Biochemist: The target is KH domain-containing, RNA-binding, signal transduction-associated protein 3, or a portion of it: IDKFQKGEGKEDEKYIDVVINKNMKLGQKVLIPVKQFPKFNFVGKLLGPRGNSLKRLQEETLTKMSILGKGSMRDKAKEEELRKSGEAKYFHLNDDLHVLIEVFAPPAEAYARMGHALEEIKKFLIP

The starting design is a 63-residue minibinder: SPRAEFVRLARQFYEAVESGSPRAQRLARELARLANRVDPDFIAKLDRRVRMERALLRRRLRQ

The two are predicted to dock like this:
Amino acid sequence: IDKFQKGEGKEDEKYIDVVINKNMKLGQKVLIPVKQFPKFNFVGKLLGPRGNSLKRLQEETLTKMSILGKGSMRDKAKEEELRKSGEAKYFHLNDDLHVLIEVFAPPAEAYARMGHALEEIKKFLIP
Amino acid sequence: SPRAEFVRLARQFYEAVESGSPRAQRLARELARLANRVDPDFIAKLDRRVRMERALLRRRLRQ
């Protein structure tokens, strides 16, 4: 039975592996400490020249990172206009400034990538 | 049970991230190891539920 099922068990392992390794979306919001350091330009530090620092951070950690919330847009008058519009895609402007970190991967990998991203982003959240 | 432990650690993880706690990275590693013993669909539903609960809580605290 065991030998007979090993050939089918190989197919069963493939079938089970597909089910177990199903991708999920994992997201975390990391607060940017603007209240503690009100004069520091965290958005500028996170983005870096031409946004390249954030791009490298995302590539290194295999995550998507978005700077959202109040203060995330350069044009503050435009930001307030969009917030007041009530459109769903701008609801985040009612939240304090933060980085949304997102991972699309199987659960074990998703948490591992998230942990790595949380480690690497810390240096950008101090002046 | 692995499921119950996963729920417990996940709640601690979300709190640790929100508060900026250095424990967040360790909790993420523990969750990654434990994830192999928990149904992926359950994990996805848990993540969505906790994120929704925290979003609602934040809106109420603003009022």
């Amino acid at each position: 039975i065991d030998k007979f099922q090993k050939g089918e068990g190989k197919e069963d392992e493939k079938y089970i592996d597909v089910v177990i390794n199903k991708n999920m979306k994992l997201g975390q919001k990391v607060l940017i400490p603007v209240k503690q350091f009100p004069k520091f330009n965290f958005v500028g530090k996170l983005l870096g020249p031409r946004g390249n620092s954030l791009k490298r951070l995302q590539e290194e950690t295999l995550t998507k990172m978005s700077i959202l919330g109040k203060g995330s847009m350069r044009d503050k008058a435009k930001e307030e206009e969009l917030r007041k519009s009530g459109e769903a895609k701008y609801f985040h402007l009612n939240d304090d400034l933060h980085v949304l970190i997102e991972v699309f991967a199987p659960p074990a990998e998703a948490y591992a990538r998230m942990g790595h991203a949380l480690e690497e982003i810390k240096k950008f959240l101090i002046p | 049970s692995p499921r119950a432990e996963f729920v417990r650690l996940a709640r601690q993880f979300y709190e640790a991230v929100e508060s900026g706690s250095p424990r967040a990275q360790r909790l993420a590693r523990e969750l990654a190891r434990l994830a192999n013993r928990v149904d992926p669909d359950f994990i996805a539903k848990l993540d969505r539920r906790v994120r929704m609960e925290r979003a609602l809580l934040r809106r109420r605290l603003r009022q």

How does it sit?

Structural biologist: Its three helices cover a target helix and the neighboring strands. Binder F6, F13, L31 and A32 gather around target Y111, while F13, Y14 and V17 meet target Q28. Toward one end, binder Q25 lies against target L118 and E119. Toward the other, binder A35, P40 and I43 surround target P107, and binder D41 forms a salt bridge with target K22. Every structure and outcome here is a computed prediction, untested by experiment.

Biochemist: With that as the parent sequence, what does F6->Y + A35->G do?

Structural biologist: The modelled interface deteriorates sharply, with no reliable placement for the binder. F6 lies against target Y111 in the parent, and A35 against target P107 and A108. Tyrosine adds a hydroxyl that may lack a partner, while glycine removes a methyl and tends to loosen helices. Either could be responsible.

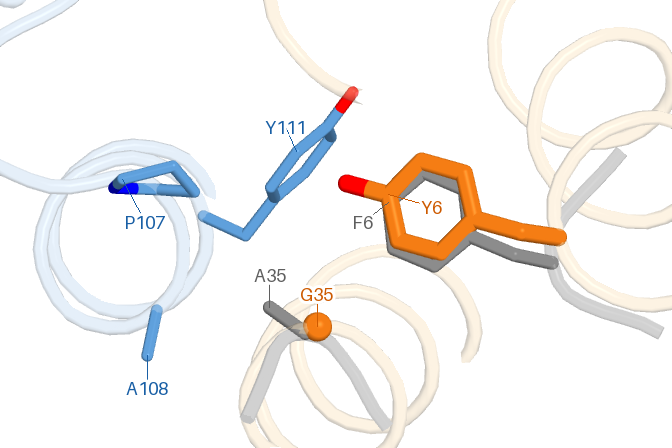
F6->Y + A35->G overlaid on the parent's pose near target P107, A108 and Y111, with old side chains gray, new ones orange and target residues blue. Here and below, any dashes link polar atoms that lie close in one sampled model; the text goes by what most predictions agree on, which may be fewer bonds.

Biochemist: What about A44->I + D47->H, in the third helix?

Structural biologist: Predicted affinity falls steeply. Where A44 only grazes target M24, isoleucine reaches target K22 and M24. Histidine keeps the aspartate's contact with target M24, adds L26 and hydrogen-bonds to the backbone of target K25. These added contacts don't explain the loss.

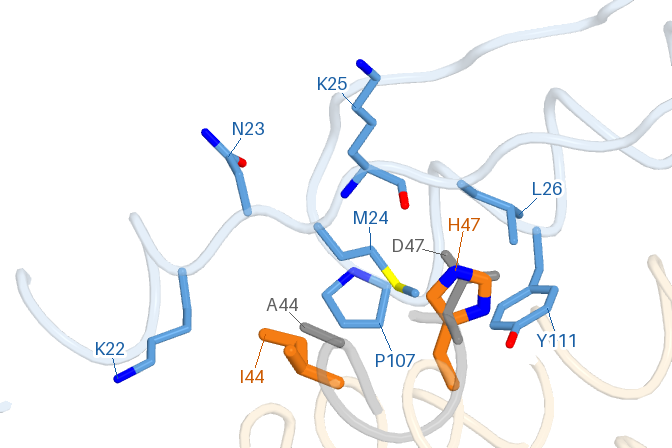
A44->I + D47->H beside target K22, M24, K25 and L26.

Biochemist: And A28->Y + A32->W, in the second helix?

Structural biologist: That is a far poorer predicted binder, and its position is uncertain. Both alanines face the target helix, A28 skimming Y111 and G115, and A32 resting against Y111 and A112. Helices this close probably leave no room for two large rings.

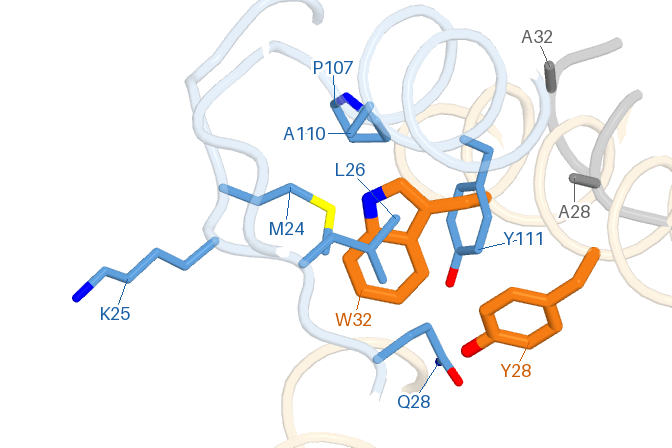
A28->Y + A32->W superimposed on the parent's pose, with target M24, Q28, P107 and Y111.

Biochemist: How does L31->F + A32->F fare?

Structural biologist: Predicted affinity drops a long way, and no dependable pose emerges. Both original side chains touch target Y111. Phenylalanines can pair well with tyrosine, but here they may crowd an already filled space.

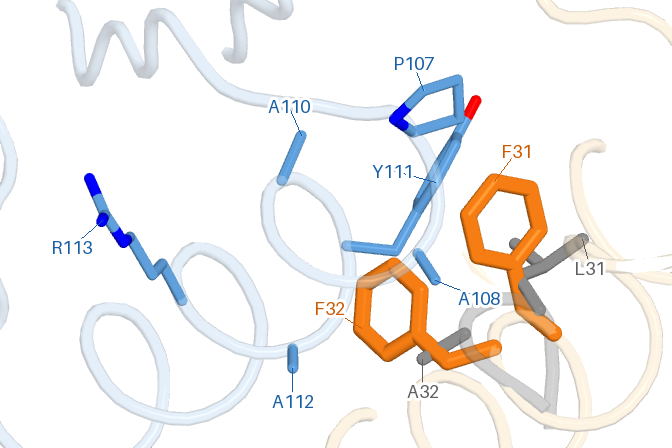
L31->F + A32->F placed on the parent's pose near target A108, Y111 and A112.

Biochemist: What happens with A28->G + D41->E?

Structural biologist: The modelled interface deteriorates badly. Glutamate preserves the salt bridge to target K22, and glycine, like alanine, only brushes the target helix. Binder Q25 loses target L118. Such modest changes hardly explain the size of the drop, though glycine may weaken the second helix.

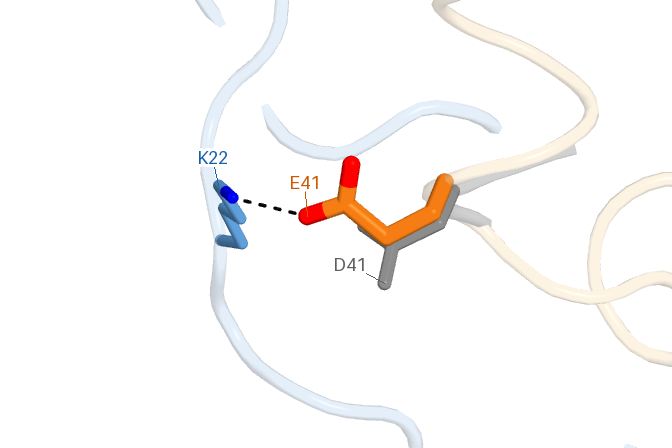
D41->E with target K22.

Biochemist: And A32->I + P40->V?

Structural biologist: It is a much poorer predicted binder. Isoleucine retains the alanine's partners, target Y111 and A112. Valine keeps the proline's contact with target P107 but trades I20 for K22 and M24. Elsewhere, binder Q25 loses target L118 and binder D47 loses target M24, so the branched side chains may be nudging the binder out of place.

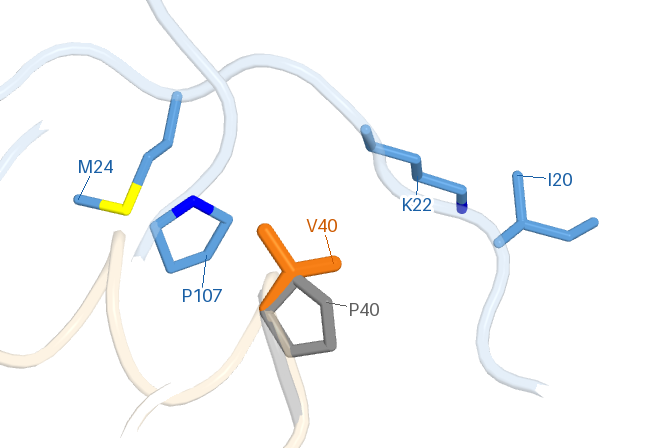
P40->V near target I20, K22, M24 and P107, with the old binder overlaid on the new pose.

Biochemist: What comes of Q25->N + A28->E?

Structural biologist: A large fall in predicted affinity, with no trustworthy docking. Asparagine may be too short to reach target L118 and E119 as glutamine does. Glutamate, meanwhile, puts a charge where alanine skims target Y111 and G115, possibly at the cost of burying it.

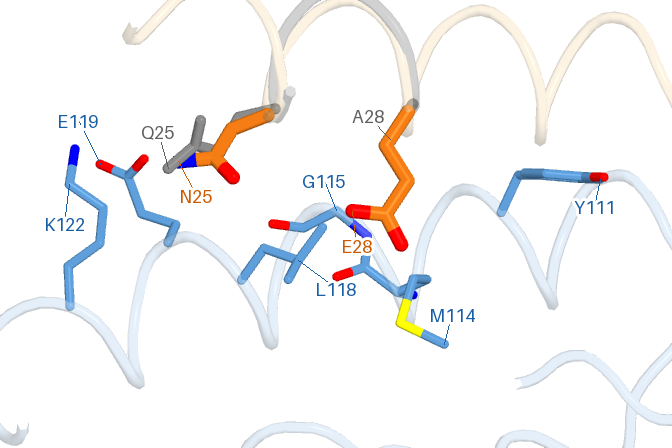
Q25->N + A28->E set on the parent's pose by target Y111, G115, L118 and E119.

Biochemist: What about A32->L + I43->L?

Structural biologist: Again the modelled interface deteriorates severely, leaving the pose unresolved. Leucine adds bulk at position 32, against target Y111 and A112, and changes the branching at 43, where isoleucine meets target M24 and P107. Crowding at 32 would fit the earlier variants, but each also carries another swap.

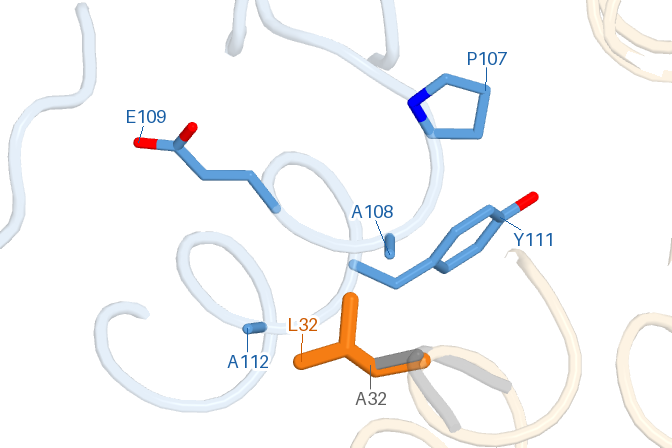
A32->L overlaid on the parent's pose near target A108, Y111 and A112.

Biochemist: And E18->D + V38->I?

Structural biologist: This is a poorer predicted binder. Neither position holds a lasting target contact before or after. Yet binder F13 loses target Q28 and Y111, and binder Q25 loses target L118. Binder A32 gains target A108, and binder D47 gains a hydrogen bond to target Y111. The effect seems indirect, perhaps because aspartate suits helices less well than glutamate.

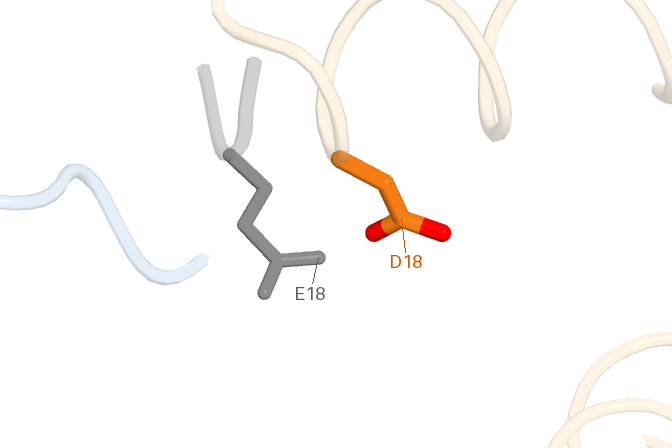
E18->D, with no target residue close enough to draw.

Biochemist: How does F13->L + A44->Q do?

Structural biologist: Predicted affinity rises, and this variant becomes the parent sequence. Leucine keeps the phenylalanine's contacts with target Q28 and Y111 but gives up L118. Glutamine lies against target M24, which alanine only grazes. Binder V17 now reaches target V30, and binder Q25 trades target L118 for G115. A smaller residue at 13 may let the helices settle while the longer one at 44 covers the methionine, though their contributions can't be separated.

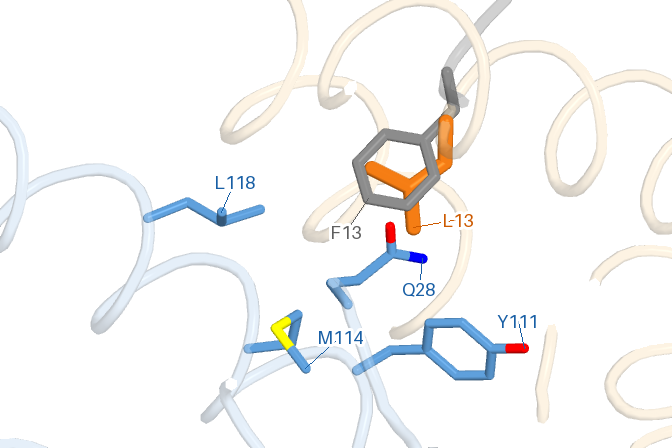
F13->L among target Q28, Y111, M114 and L118.

Biochemist: From that parent, what does Q25->S + A28->V give?

Structural biologist: Predicted affinity is essentially unchanged, so the parent stays. Glutamine touches target G115 and E119 and hydrogen-bonds to K122, whereas serine hydrogen-bonds to target E119. Valine sits more fully against target Y111 and G115 than alanine does. Binder A35 and P40 gain contacts, but binder L13 and A32 lose target Y111, and binder R29 loses a salt bridge to target E119. The gains and losses appear to cancel.

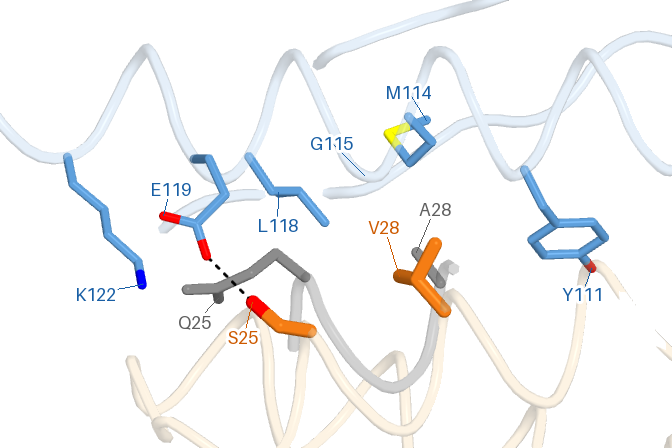
Q25->S + A28->V facing target Y111, G115, E119 and K122.

Biochemist: And P40->Y + D47->I?

Structural biologist: The result is a far poorer predicted binder with no settled pose. In this parent, P40 touches target V19 and P107, while D47 lies at the fringe of target M24, K25, L26 and Y111. Tyrosine removes proline's rigidity near the start of the third helix, and isoleucine removes a charge. Either change might upset the fit.

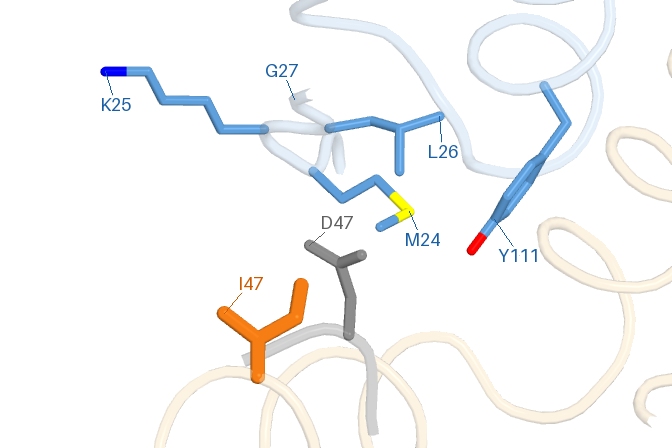
P40's partner swap, D47->I, superimposed on the parent's pose by target M24, K25, L26 and Y111.

Biochemist: What about L13->F + I43->V?

Structural biologist: The modelled interface deteriorates. The restored phenylalanine adds target M114 and L118 to the leucine's contacts, while the shorter valine keeps target M24 and Y111 but loses P107. Despite small gains elsewhere, binder V17 loses target V30, binder Q25 loses target G115, and the salt bridge from binder R29 disappears. That fits leucine seating better at 13, but the swap at 43 could also be the cause.

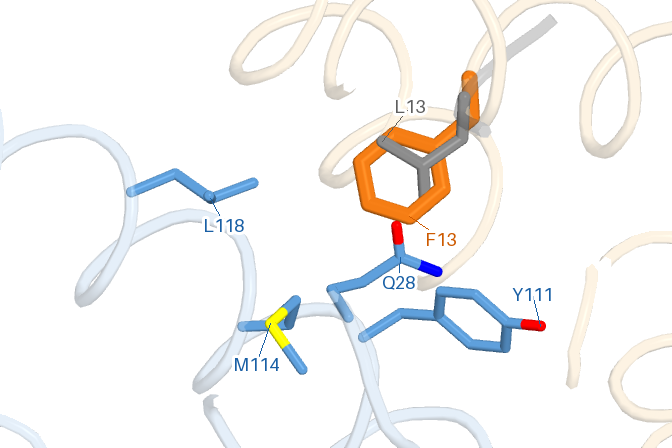
L13->F with target Q28, Y111, M114 and L118.

Biochemist: How does V17->I + L56->A turn out?

Structural biologist: Predicted affinity falls. Isoleucine meets the same target residues as valine, Q28, V30 and L118, and position 56 has no persistent target contact either way. Binder L13 loses target Q28, and binder Q44 loses target M24. The extra carbon at 17 may shift the binder without gaining it a new partner.

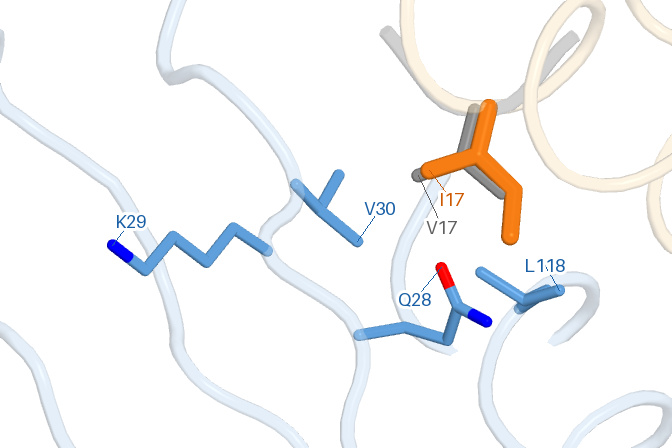
V17->I against target Q28, V30 and L118.

Biochemist: And A10->L + L56->A?

Structural biologist: The modelled interface improves, making this the new parent sequence. Leucine reaches target Y111 from a position where alanine has no stable contact. Binder D47 gains a hydrogen bond to that tyrosine, although binder L13 loses target Q28. Since L56->A stays off the interface and also appears in the previous variant, filling space beside the target's ring is the likelier explanation, though A10->L is never seen alone.

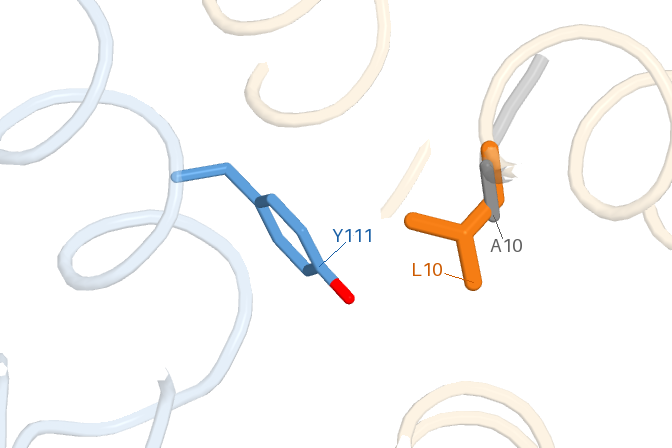
A10->L beside target Y111.

Biochemist: What does F6->M + V17->F do to that parent?

Structural biologist: Predicted affinity plunges, and the binder adopts a different pose. Methionine fails to keep F6's contact with target Y111. At 17, phenylalanine leaves target Q28 and V30 for Y111, M114 and G115, retaining L118. The ring may be too large for the valine's place between strand and helix.

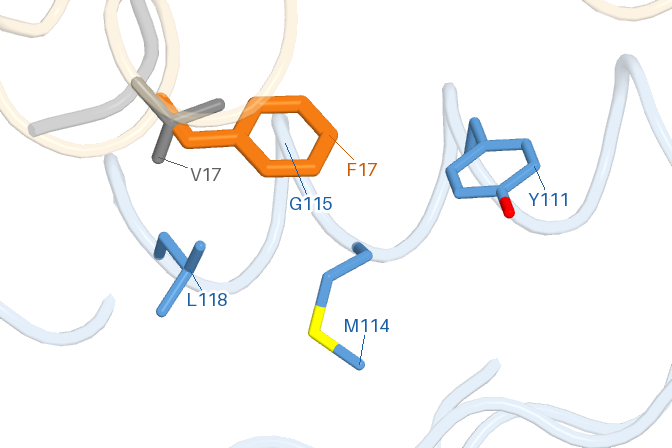
V17->F near target Y111, M114, G115 and L118, with the old binder overlaid on the new pose.

Biochemist: And L31->V + A32->W?

Structural biologist: It is a much poorer predicted binder and can't be placed reliably. Valine shortens a side chain that touches target Y111, while tryptophan greatly enlarges one facing target Y111 and A112. Shrinking the neighbor apparently doesn't make room for the ring.

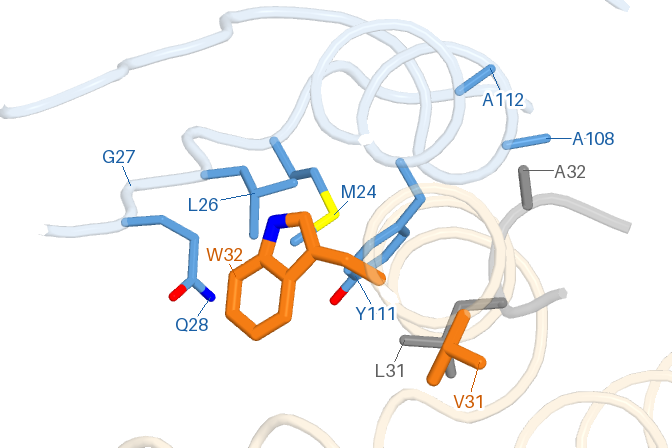
L31->V + A32->W placed on the parent's pose near target M24, A108, Y111 and A112.

Biochemist: What about Y14->I + D47->V?

Structural biologist: The modelled interface deteriorates greatly, and no convincing pose remains. Isoleucine replaces the ring lying against target Q28. Valine cannot make the hydrogen bond to target Y111 that D47 provides alongside its contact with target M24. Either loss could matter.

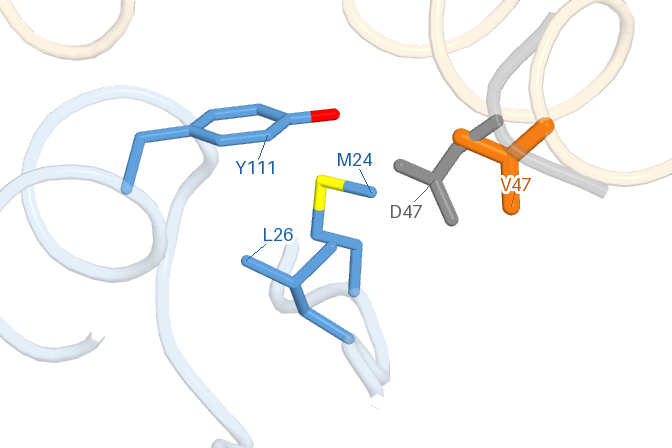
D47->V overlaid on the parent's pose with target M24, L26 and Y111.

Biochemist: Which design comes out best overall?

Structural biologist: The one carrying A10->L + F13->L + A44->Q + L56->A, a far better predicted binder than the start, with a confidently modelled interface: SPRAEFVRLLRQLYEAVESGSPRAQRLARELARLANRVDPDFIQKLDRRVRMERAALRRRLRQ

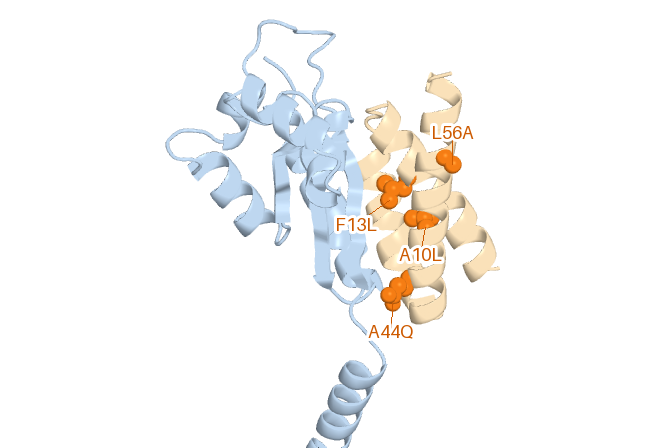
The whole final complex, with the target pale blue, the binder pale orange and side chains that differ from the start as orange spheres.

Biochemist: So what does this target want from a binder?

Structural biologist: The predictions favor a close hydrophobic ring of side chains around target Y111: binder F6, L10, L13, L31, A32 and I43, with D47 supplying a hydrogen bond. Binder Y14 covers target Q28, and a compact V17 fits against target Q28, V30 and L118. Binder A35, P40 and I43 enclose target P107, while the longer Q44 reaches target M24. At the edges, binder Q25 lies along the target helix, and binder R29 and D41 pair with the opposite charges of target E119 and K22.

The predictions also favor keeping alanine at binder position 32, where every variant with a larger residue fares far worse, and a small side chain at 28, where valine is tolerated alongside S25. They disfavor glycine in the second helix, extra bulk at 17, and replacing F6, P40 or D47. All these swaps come in pairs, so the lessons for single positions are inferences, but close fit appears to matter more than simply adding contacts.